Client: An aspartate sits among the alanines and leucines of a helix in FecR, the iron dicitrate transport regulator from Pseudomonadota. What does an antibody Fv need to bind there?

The target is: MEPWPADRQRQRLDDFVAELGRYRQGWLRCDPAVGHLRISGTFALGDSEQTLQALVDALPIRAQRRTRFWVTLTAA

The starting Fv is: VH: EVQLVESGGGLVQPGGSLRLSCAASGFTISTSSMHWVRQATGKGLEWVSGIIRSVIIGYPDSVKGRFTISRENAKNSLYLQMNSLRAGDTAVYYCARFLTHTSDPETGMDVWGQGTTVTVSS VL: DIQMTQSPSTLSASVGDRVTITCRASQSVYYMFAWYQQKPGKAPKLLIYKASTLYSGVPSRFSGSGSGTEFTLTISSLQPDDFATYYCKQHLLIVTFGQGTKVEIK

The predicted pose of the binder on its target:
């Protein structure tokens, strides 16, 4: 079993998104306007799409999808 | 009819364990934001944990390392495993659903159960 | 953690009064904010979400305003059913409730 990533405590969204991008194909980027948002919790990085949707549900952001392989998180 | 029903509360000694259950009906918990909130007698509401889709969004320091939120999609149920219980964990425990829309962020806890009481006493 | 501070902790009011409760967040929570009503022995009920959106079935005498760090719940003409405790809540990922405001009969 892949170890669940260590608890995140007030990690910047842009840093987390860069890490999450390593678990999926294509480009995943965080608009600078929302990169400063802080996240905390326990995240399953191997299920990157569910993780993205959870962030959209819990933060004032949206997922702008230009293609299935090009996603930008922007201000909602 | 949307409904949440908590169970599993009871009297337990310090250091003991309990597992709370929350059975959901009228909606699918796997696509919802589900939370545990507790309230000691005469006190305010305290968030305990939440799970959004496949993500556990955390625990306050007061329960971190001792409590674990989980769910079982086949039974449409949410759980809270409570270990190393302390007197300060005595409370009514509610399970709650956030109102969720795909075009909007999470908004508020629109459905609550009636609560299950946990008493931690020697 | 984001701290939520309600004011006042208790208020006494008569039927027909305008009641205002404020909630301050220690940092911006944007619109990730809601108000709840709770009566003794009962679970809380959602009143207002997204700071100002009235939940279905909630009487129009309830209204919410504010964004960011300061939020207000107003009851335009207090009714007997409105004597209760009110909680604010932020949910910018981690959830925090205010300490509550008890609205009592004068």
């Amino acid at each position: 079993m892949e170890p669940w990533p260590a608890d995140r405590q007030r990690q910047r969204l842009d840093d987390f998104v860069a890490e999450l991008g390593r678990y999926r194909q294509g480009w995943l980027r965080c608009d600078p306007a929302v990169g400063h948002l802080r996240i905390s919790g326990t995240f399953a990085l191997g299920d990157s799409e569910q993780t993205l949707q959870a962030l959209v549900d819990a933060l004032p952001i949206r997922a702008q999808r230009r293609t299935r392989f090009w996603v930008t998180l922007t201000a909602a | 009819e949307v409904q949440l029903v908590e169970s599993g509360g009871g009297l337990v000694q310090p250091g003991g364990s309990l597992r709370l259950s929350c059975a959901a009906s009228g909606f699918t918990i796997s696509t919802s934001s589900m939370h545990w909130v507790r309230q000691a007698t005469g006190k305010g509401l305290e968030w305990v944990s939440g799970i959004i889709r496949s993500v556990i969004i955390g625990y306050p320091d007061s329960v971190k390392g001792r409590f674990t939120i989980s769910r079982e999609n086949a039974k449409n149920s949410l759980y809270l495993q409570m270990n190393s219980l302390r007197a300060g964990d005595t409370a009514v425990y509610y399970c709650a659903r956030f109102l969720t829309h795909t075009s909007d962020p999470e908004t508020g806890m629109d459905v609550w159960g009636q609560g299950t009481t946990v008493t931690v006493s020697s | 953690d984001i701290q939520m501070t309600q004011s006042p902790s208790t208020l006494s009011a008569s039927v027909g009064d305008r009641v205002t409760i404020t909630c301050r967040a220690s940092q911006s929570v944007y619109y990730m904010f809601a108000w709840y009503q709770q009566k003794p022995g009962k679970a809380p009920k959602l009143l207002i979400y997204k700071a100002s959106t009235l939940y279905s079935g909630v009487p129009s005498r309830f209204s919410g305003s504010g964004s960011g760090t300061e939020f207000t719940l107003t009851i335009s003409s207090l009714q007997p059913d409105d004597f209760a405790t009110y909680y604010c809540k932020q949910h910018l990922l981690i959830v925090t409730f205010g300490q509550g405001t008890k609205v009592e009969i004068k």

Consultant: That is Asp57, which forms a salt bridge with HC Arg53. HC and LC mark the antibody's heavy and light chains, residues without either label are FecR's, and numbering is sequential along each chain. All structures and binding effects here are computed, and none has been tested experimentally.

Client: What happens with valine in place of HC Ile52 and glycine in place of HC Ile56?

Consultant: This mutant is predicted to weaken binding greatly. In the parent sequence, HC Ile52 rests against Ala54 and Asp57, and HC Ile56 shares a backbone hydrogen bond with Thr42. The mutant has no reliable placement, perhaps because smaller side chains and a flexible glycine loosen the loop.

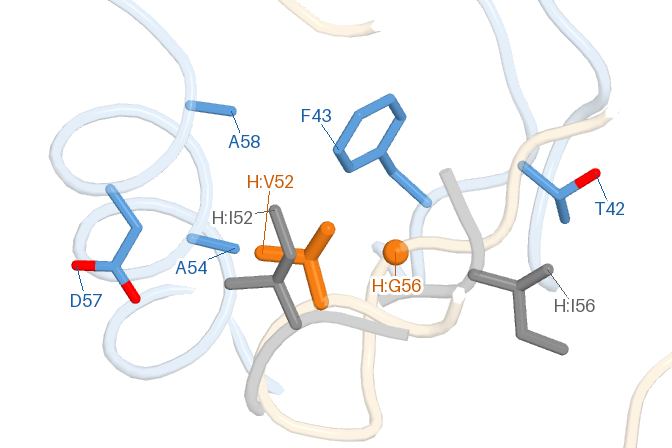
HC Ile52 to valine and HC Ile56 to glycine near Thr42, Ala54 and Asp57, with old side chains gray, new ones orange and target residues blue. In every panel, a dashed line is a polar contact in that particular model; the description keeps to bonds found in a majority of the models.

Client: And tryptophan in place of LC Tyr30, with leucine in place of LC Tyr31?

Consultant: Predicted binding is about unchanged, so the parent sequence stays. Tryptophan keeps the contacts with Leu37 and Pro60 but loses a hydrogen bond to His36, while leucine gives up LC Tyr31's contact with Pro60. Neither lost interaction appears essential.

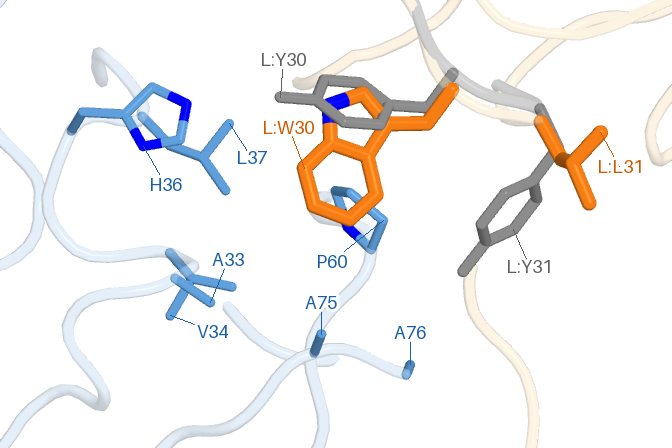
LC Tyr30 to tryptophan and LC Tyr31 to leucine near His36, Leu37 and Pro60.

Client: What about methionine in place of LC Leu93 and lysine in place of LC Ile94?

Consultant: The mutant comes out far ahead in the prediction and becomes the parent sequence. Methionine retains leucine's Ile39 contact and backbone hydrogen bond to Ala58, and lies against Ala58 and Leu59 instead of Ser40. Lysine only grazes Gln9 and Ser40, where isoleucine leaned on Ser40. Flexible methionine may fit this hydrophobic patch better, though either substitution could contribute.

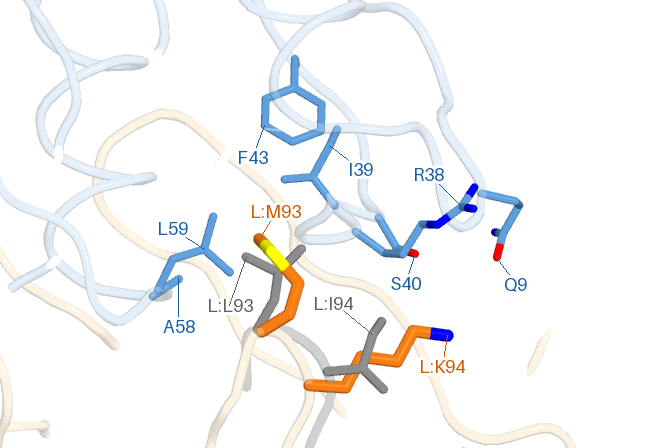
LC Leu93 to methionine and LC Ile94 to lysine near Ile39, Ser40, Ala58 and Leu59.

Client: How about leucine in place of HC Arg53 and methionine in place of HC Val55?

Consultant: That pair falls far behind in the prediction, with no dependable bound arrangement. HC Arg53 lies along Gln50, Gln53 and Ala54 and pairs with Asp57, a salt bridge leucine cannot make. Methionine may also crowd the spot where HC Val55 meets Phe43 and Ala54.

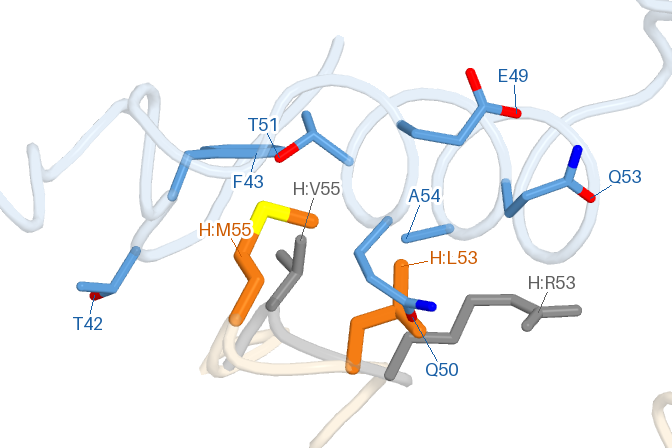
HC Arg53 to leucine and HC Val55 to methionine, overlaid on the parent pose near Phe43, Gln50 and Ala54.

Client: And alanine in place of HC Ile57, with phenylalanine in place of LC Met32?

Consultant: Binding is predicted to weaken sharply, and the mutant's position on FecR is uncertain. HC Ile57 only brushes Ser40 and Gly41, whereas LC Met32 nestles against Ala58, Leu59 and Pro60. A rigid ring may not fit there, although the alanine could also matter.

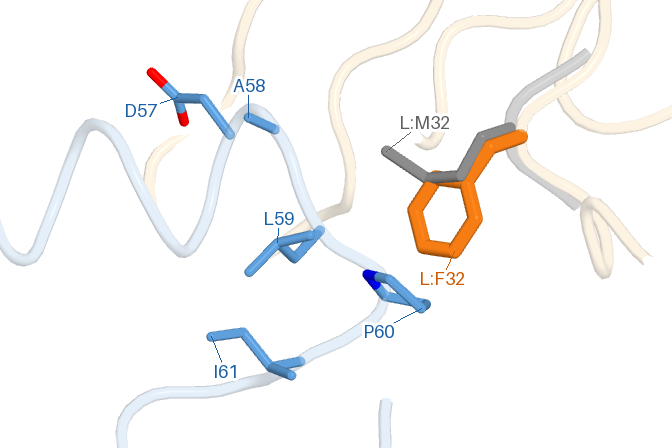
LC Met32 to phenylalanine, overlaid on the parent pose near Ala58, Leu59 and Pro60.

Client: What of tyrosine in place of HC Ser54 and isoleucine in place of LC Leu92?

Consultant: The prediction puts this mutant far behind, without a trustworthy complex. HC Ser54 skims Thr42, Ala44, Gln50 and Thr51, possibly leaving no room for tyrosine. Isoleucine branches nearer the backbone, which could disturb the fit of LC Leu92 against Leu59 and Pro60.

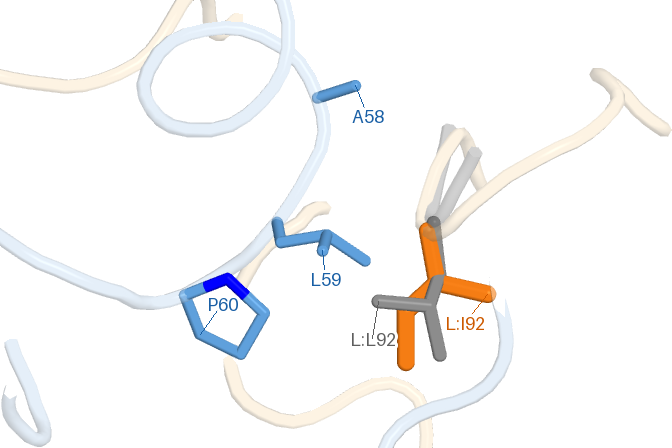
LC Leu92 to isoleucine, overlaid on the parent pose near Leu59 and Pro60.

Client: How does leucine in place of HC Gly58 fare with phenylalanine in place of LC Tyr31?

Consultant: Together they are predicted to strengthen binding, and both enter the parent sequence. Leucine reaches Ser40 and Gly41, where glycine had no lasting contact. Phenylalanine keeps Ala76 but loses Pro60. Nearby, HC Val55 gains a backbone hydrogen bond to Ala44 and leaves Phe43, while HC Ile52 leaves Asp57 and Ala58, so the gain may partly reflect a resettled loop.

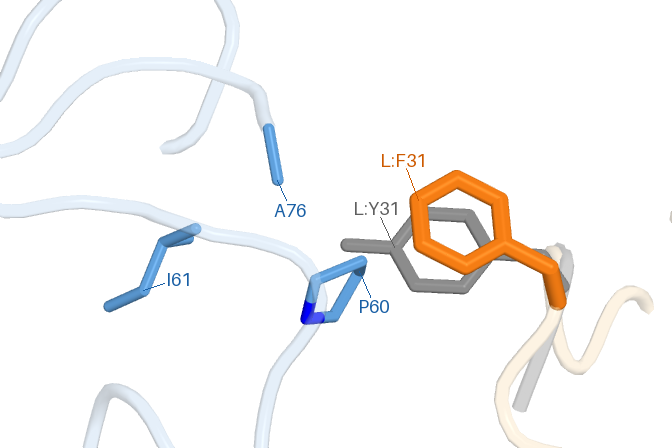
LC Tyr31 to phenylalanine near Pro60 and Ala76.

Client: And valine in place of HC Leu58, with glutamate in place of LC Phe31?

Consultant: They come out about level in the prediction and are not kept. Valine meets Ser40 and Gly41 more lightly, and glutamate loses Ala76. New contacts, HC Val55 with Ala44 and HC Thr100 with Asp57, may compensate.

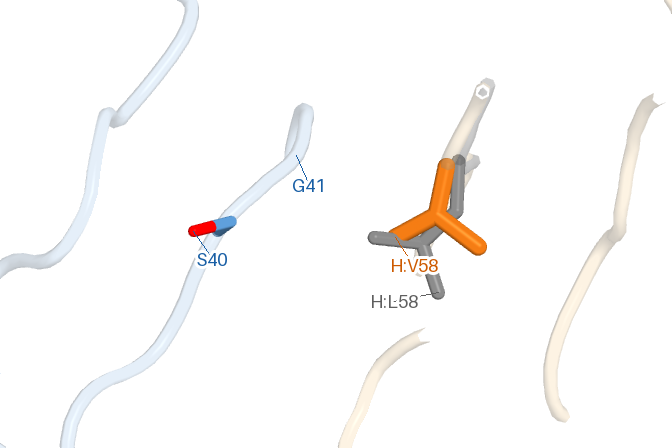
HC Leu58 to valine near Ser40 and Gly41.

Client: What about methionine in place of HC Ile56 and leucine in place of LC Met93?

Consultant: This mutant comes out behind in the prediction. HC Ile56 now sits against Phe43 and Ala54, and methionine adds Leu55 and Ala58. The LC leucine keeps Ile39, Leu59 and the Ala58 backbone bond but loses Ser40, which HC Leu58 also loses. Reaching more of the target evidently need not mean a better fit.

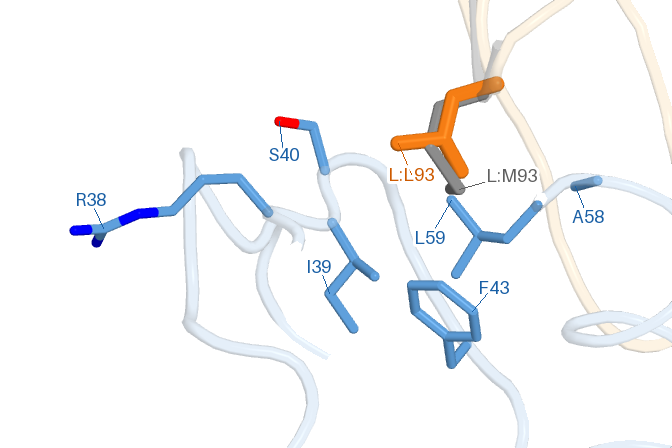
LC Met93 to leucine near Ile39, Ser40 and Leu59.

Client: And glycine in place of HC Ser54, with leucine in place of LC Met32?

Consultant: Binding is predicted to strengthen, making this the parent sequence. Glycine just grazes Trp4, as serine did. Leucine keeps Leu59 but drops Ala58 and Pro60, and HC Val55 settles against Ala44. These contacts do not clearly explain the gain.

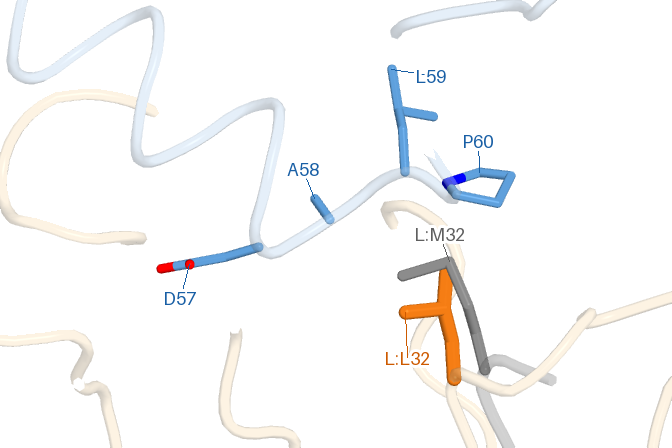
LC Met32 to leucine near Ala58, Leu59 and Pro60.

Client: How about arginine in place of HC Ile56 and tyrosine in place of HC Ile57?

Consultant: The pair is predicted to weaken binding greatly. Arginine keeps Phe43 and hydrogen-bonds to the Ser40 backbone, but loses Ala54. Tyrosine preserves the backbone bond HC Ile57 now makes with Thr42, but loses Trp4. HC Leu58 also leaves Ser40 and Gly41. Placing a charge in a nonpolar spot is a plausible cost.

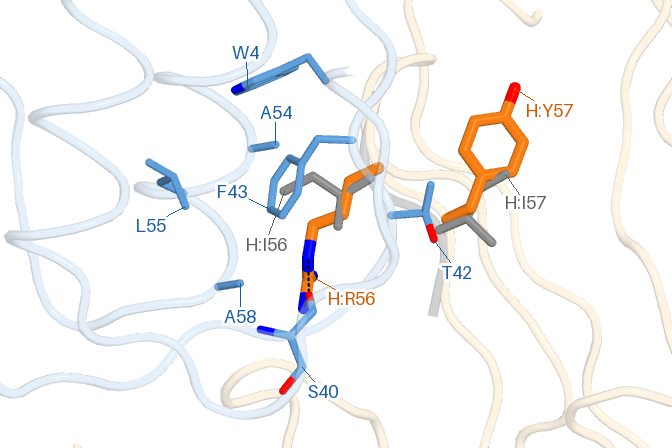
HC Ile56 to arginine and HC Ile57 to tyrosine near Trp4, Ser40, Thr42 and Phe43.

Client: What happens with methionine in place of LC Leu32 and glycine in place of LC Met93?

Consultant: In the prediction, the mutant falls behind. Methionine regains Ala58 and Pro60. Glycine keeps the Ala58 backbone bond but has no side chain to cover Ile39, Ser40 and Leu59, and HC Leu58 loses its contacts too. Both the uncovered patch and the return to LC Met32 may contribute.

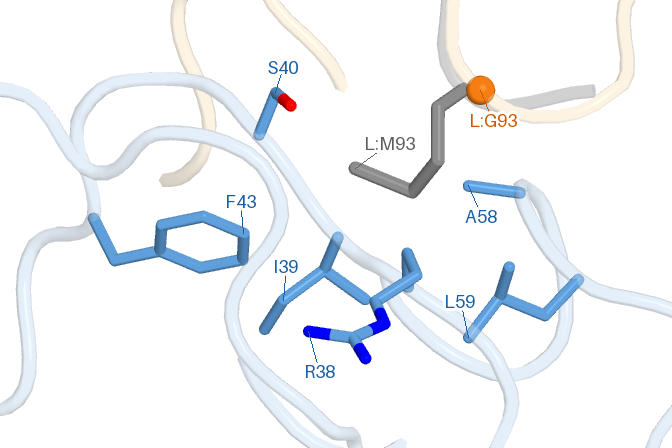
LC Met93 to glycine near Ile39, Ser40, Ala58 and Leu59.

Client: And phenylalanine in place of HC Ile56, with valine in place of LC Leu32?

Consultant: It comes out far behind in the prediction. Phenylalanine keeps Phe43 but exchanges Ala54 for Ser40 and Gly41, while valine meets Pro60 instead of Leu59. Both substitutions stay hydrophobic, suggesting that shape matters at one or both positions.

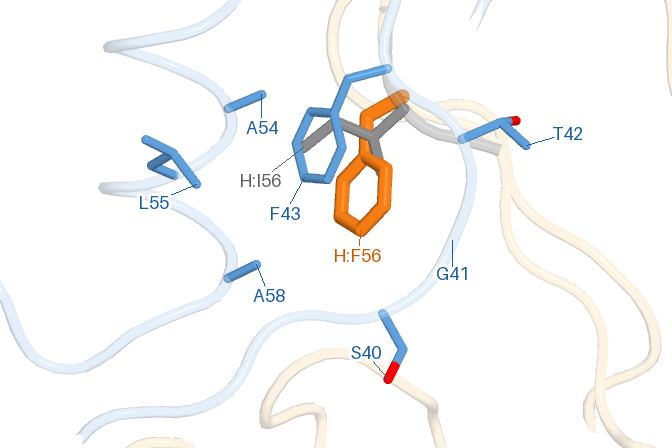
HC Ile56 to phenylalanine near Ser40, Gly41, Phe43 and Ala54.

Client: What of aspartate in place of HC Ser33 and glutamate in place of HC Pro105?

Consultant: Predicted binding weakens greatly, and no convincing placement emerges. HC Ser33 lies just within reach of Asp57, and HC Pro105 rests on Val56 and Asp57. New negative charges could repel that aspartate, and removing proline may loosen its loop.

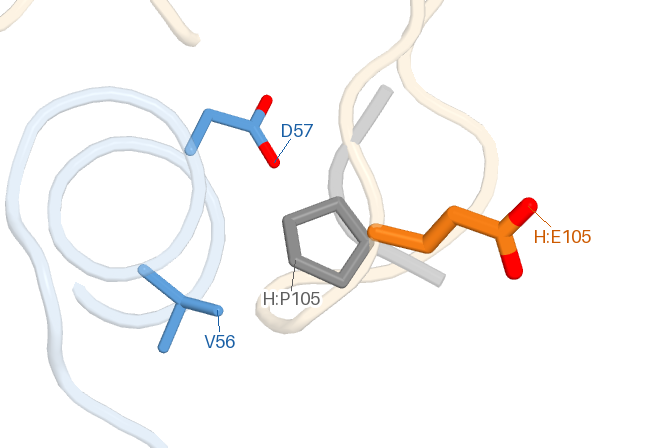
HC Pro105 to glutamate, overlaid on the parent pose near Val56 and Asp57.

Client: And lysine in place of HC Ile57, with serine in place of HC Thr100?

Consultant: The prediction is essentially a tie, so the parent sequence stands. Lysine loses Trp4 but keeps the Thr42 backbone bond, and serine brushes Asp57 as threonine did. The Trp4 contact therefore looks dispensable.

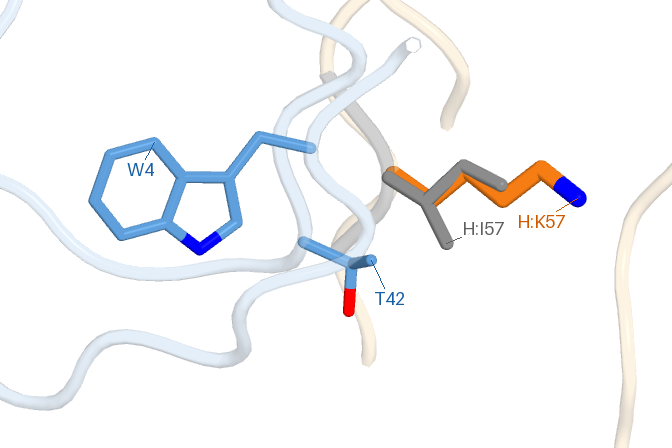
HC Ile57 to lysine near Trp4 and Thr42.

Client: Which design is best overall?

Consultant: The current parent sequence: VH: EVQLVESGGGLVQPGGSLRLSCAASGFTISTSSMHWVRQATGKGLEWVSGIIRGVIILYPDSVKGRFTISRENAKNSLYLQMNSLRAGDTAVYYCARFLTHTSDPETGMDVWGQGTTVTVSS VL: DIQMTQSPSTLSASVGDRVTITCRASQSVYFLFAWYQQKPGKAPKLLIYKASTLYSGVPSRFSGSGSGTEFTLTISSLQPDDFATYYCKQHLMKVTFGQGTKVEIK

It carries HC Gly54, HC Leu58, LC Phe31, LC Leu32, LC Met93 and LC Lys94. It comes out far ahead of the start in the prediction, with a confidently modeled interface.

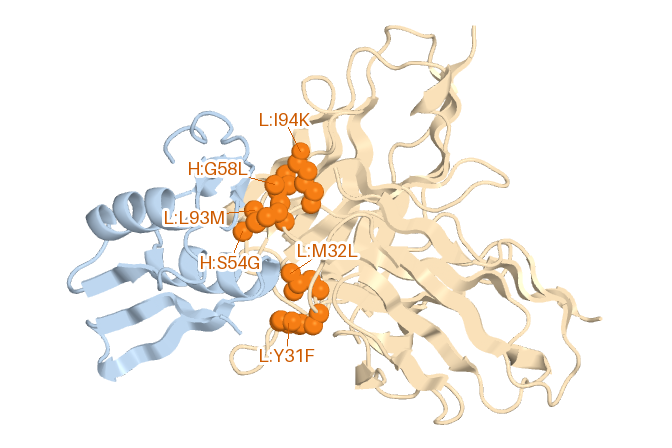
The whole final complex, with FecR pale blue, the Fv pale orange and side chains that differ from the start as orange spheres.

Client: So what does this target want from a binder?

Consultant: The substitutions all come in pairs, so individual preferences are inferences. The predictions favor nonaromatic hydrophobic side chains around Leu59: leucines at LC 32 and LC 92, and methionine at LC 93, which also reaches Ile39. They favor isoleucine at HC 56 against Phe43 and Ala54, and leucine or valine at HC 58 beside Ser40 and Gly41.

Around that core, the favored design pairs HC Arg53 with Asp57 and HC Lys64 with Asp7, and rests HC Ile52 and HC Pro105 on the helix. Backbone hydrogen bonds join HC Val55 to Ala44, HC Ile57 to Thr42 and LC Met93 to Ala58.

LC 30, LC 31 and HC 57 appear to tolerate some variation. The predictions argue against adding acidic side chains beside Asp57, removing its arginine partner, replacing HC Ile56, shortening LC Met93, or putting aromatic rings at HC 54 or LC 32.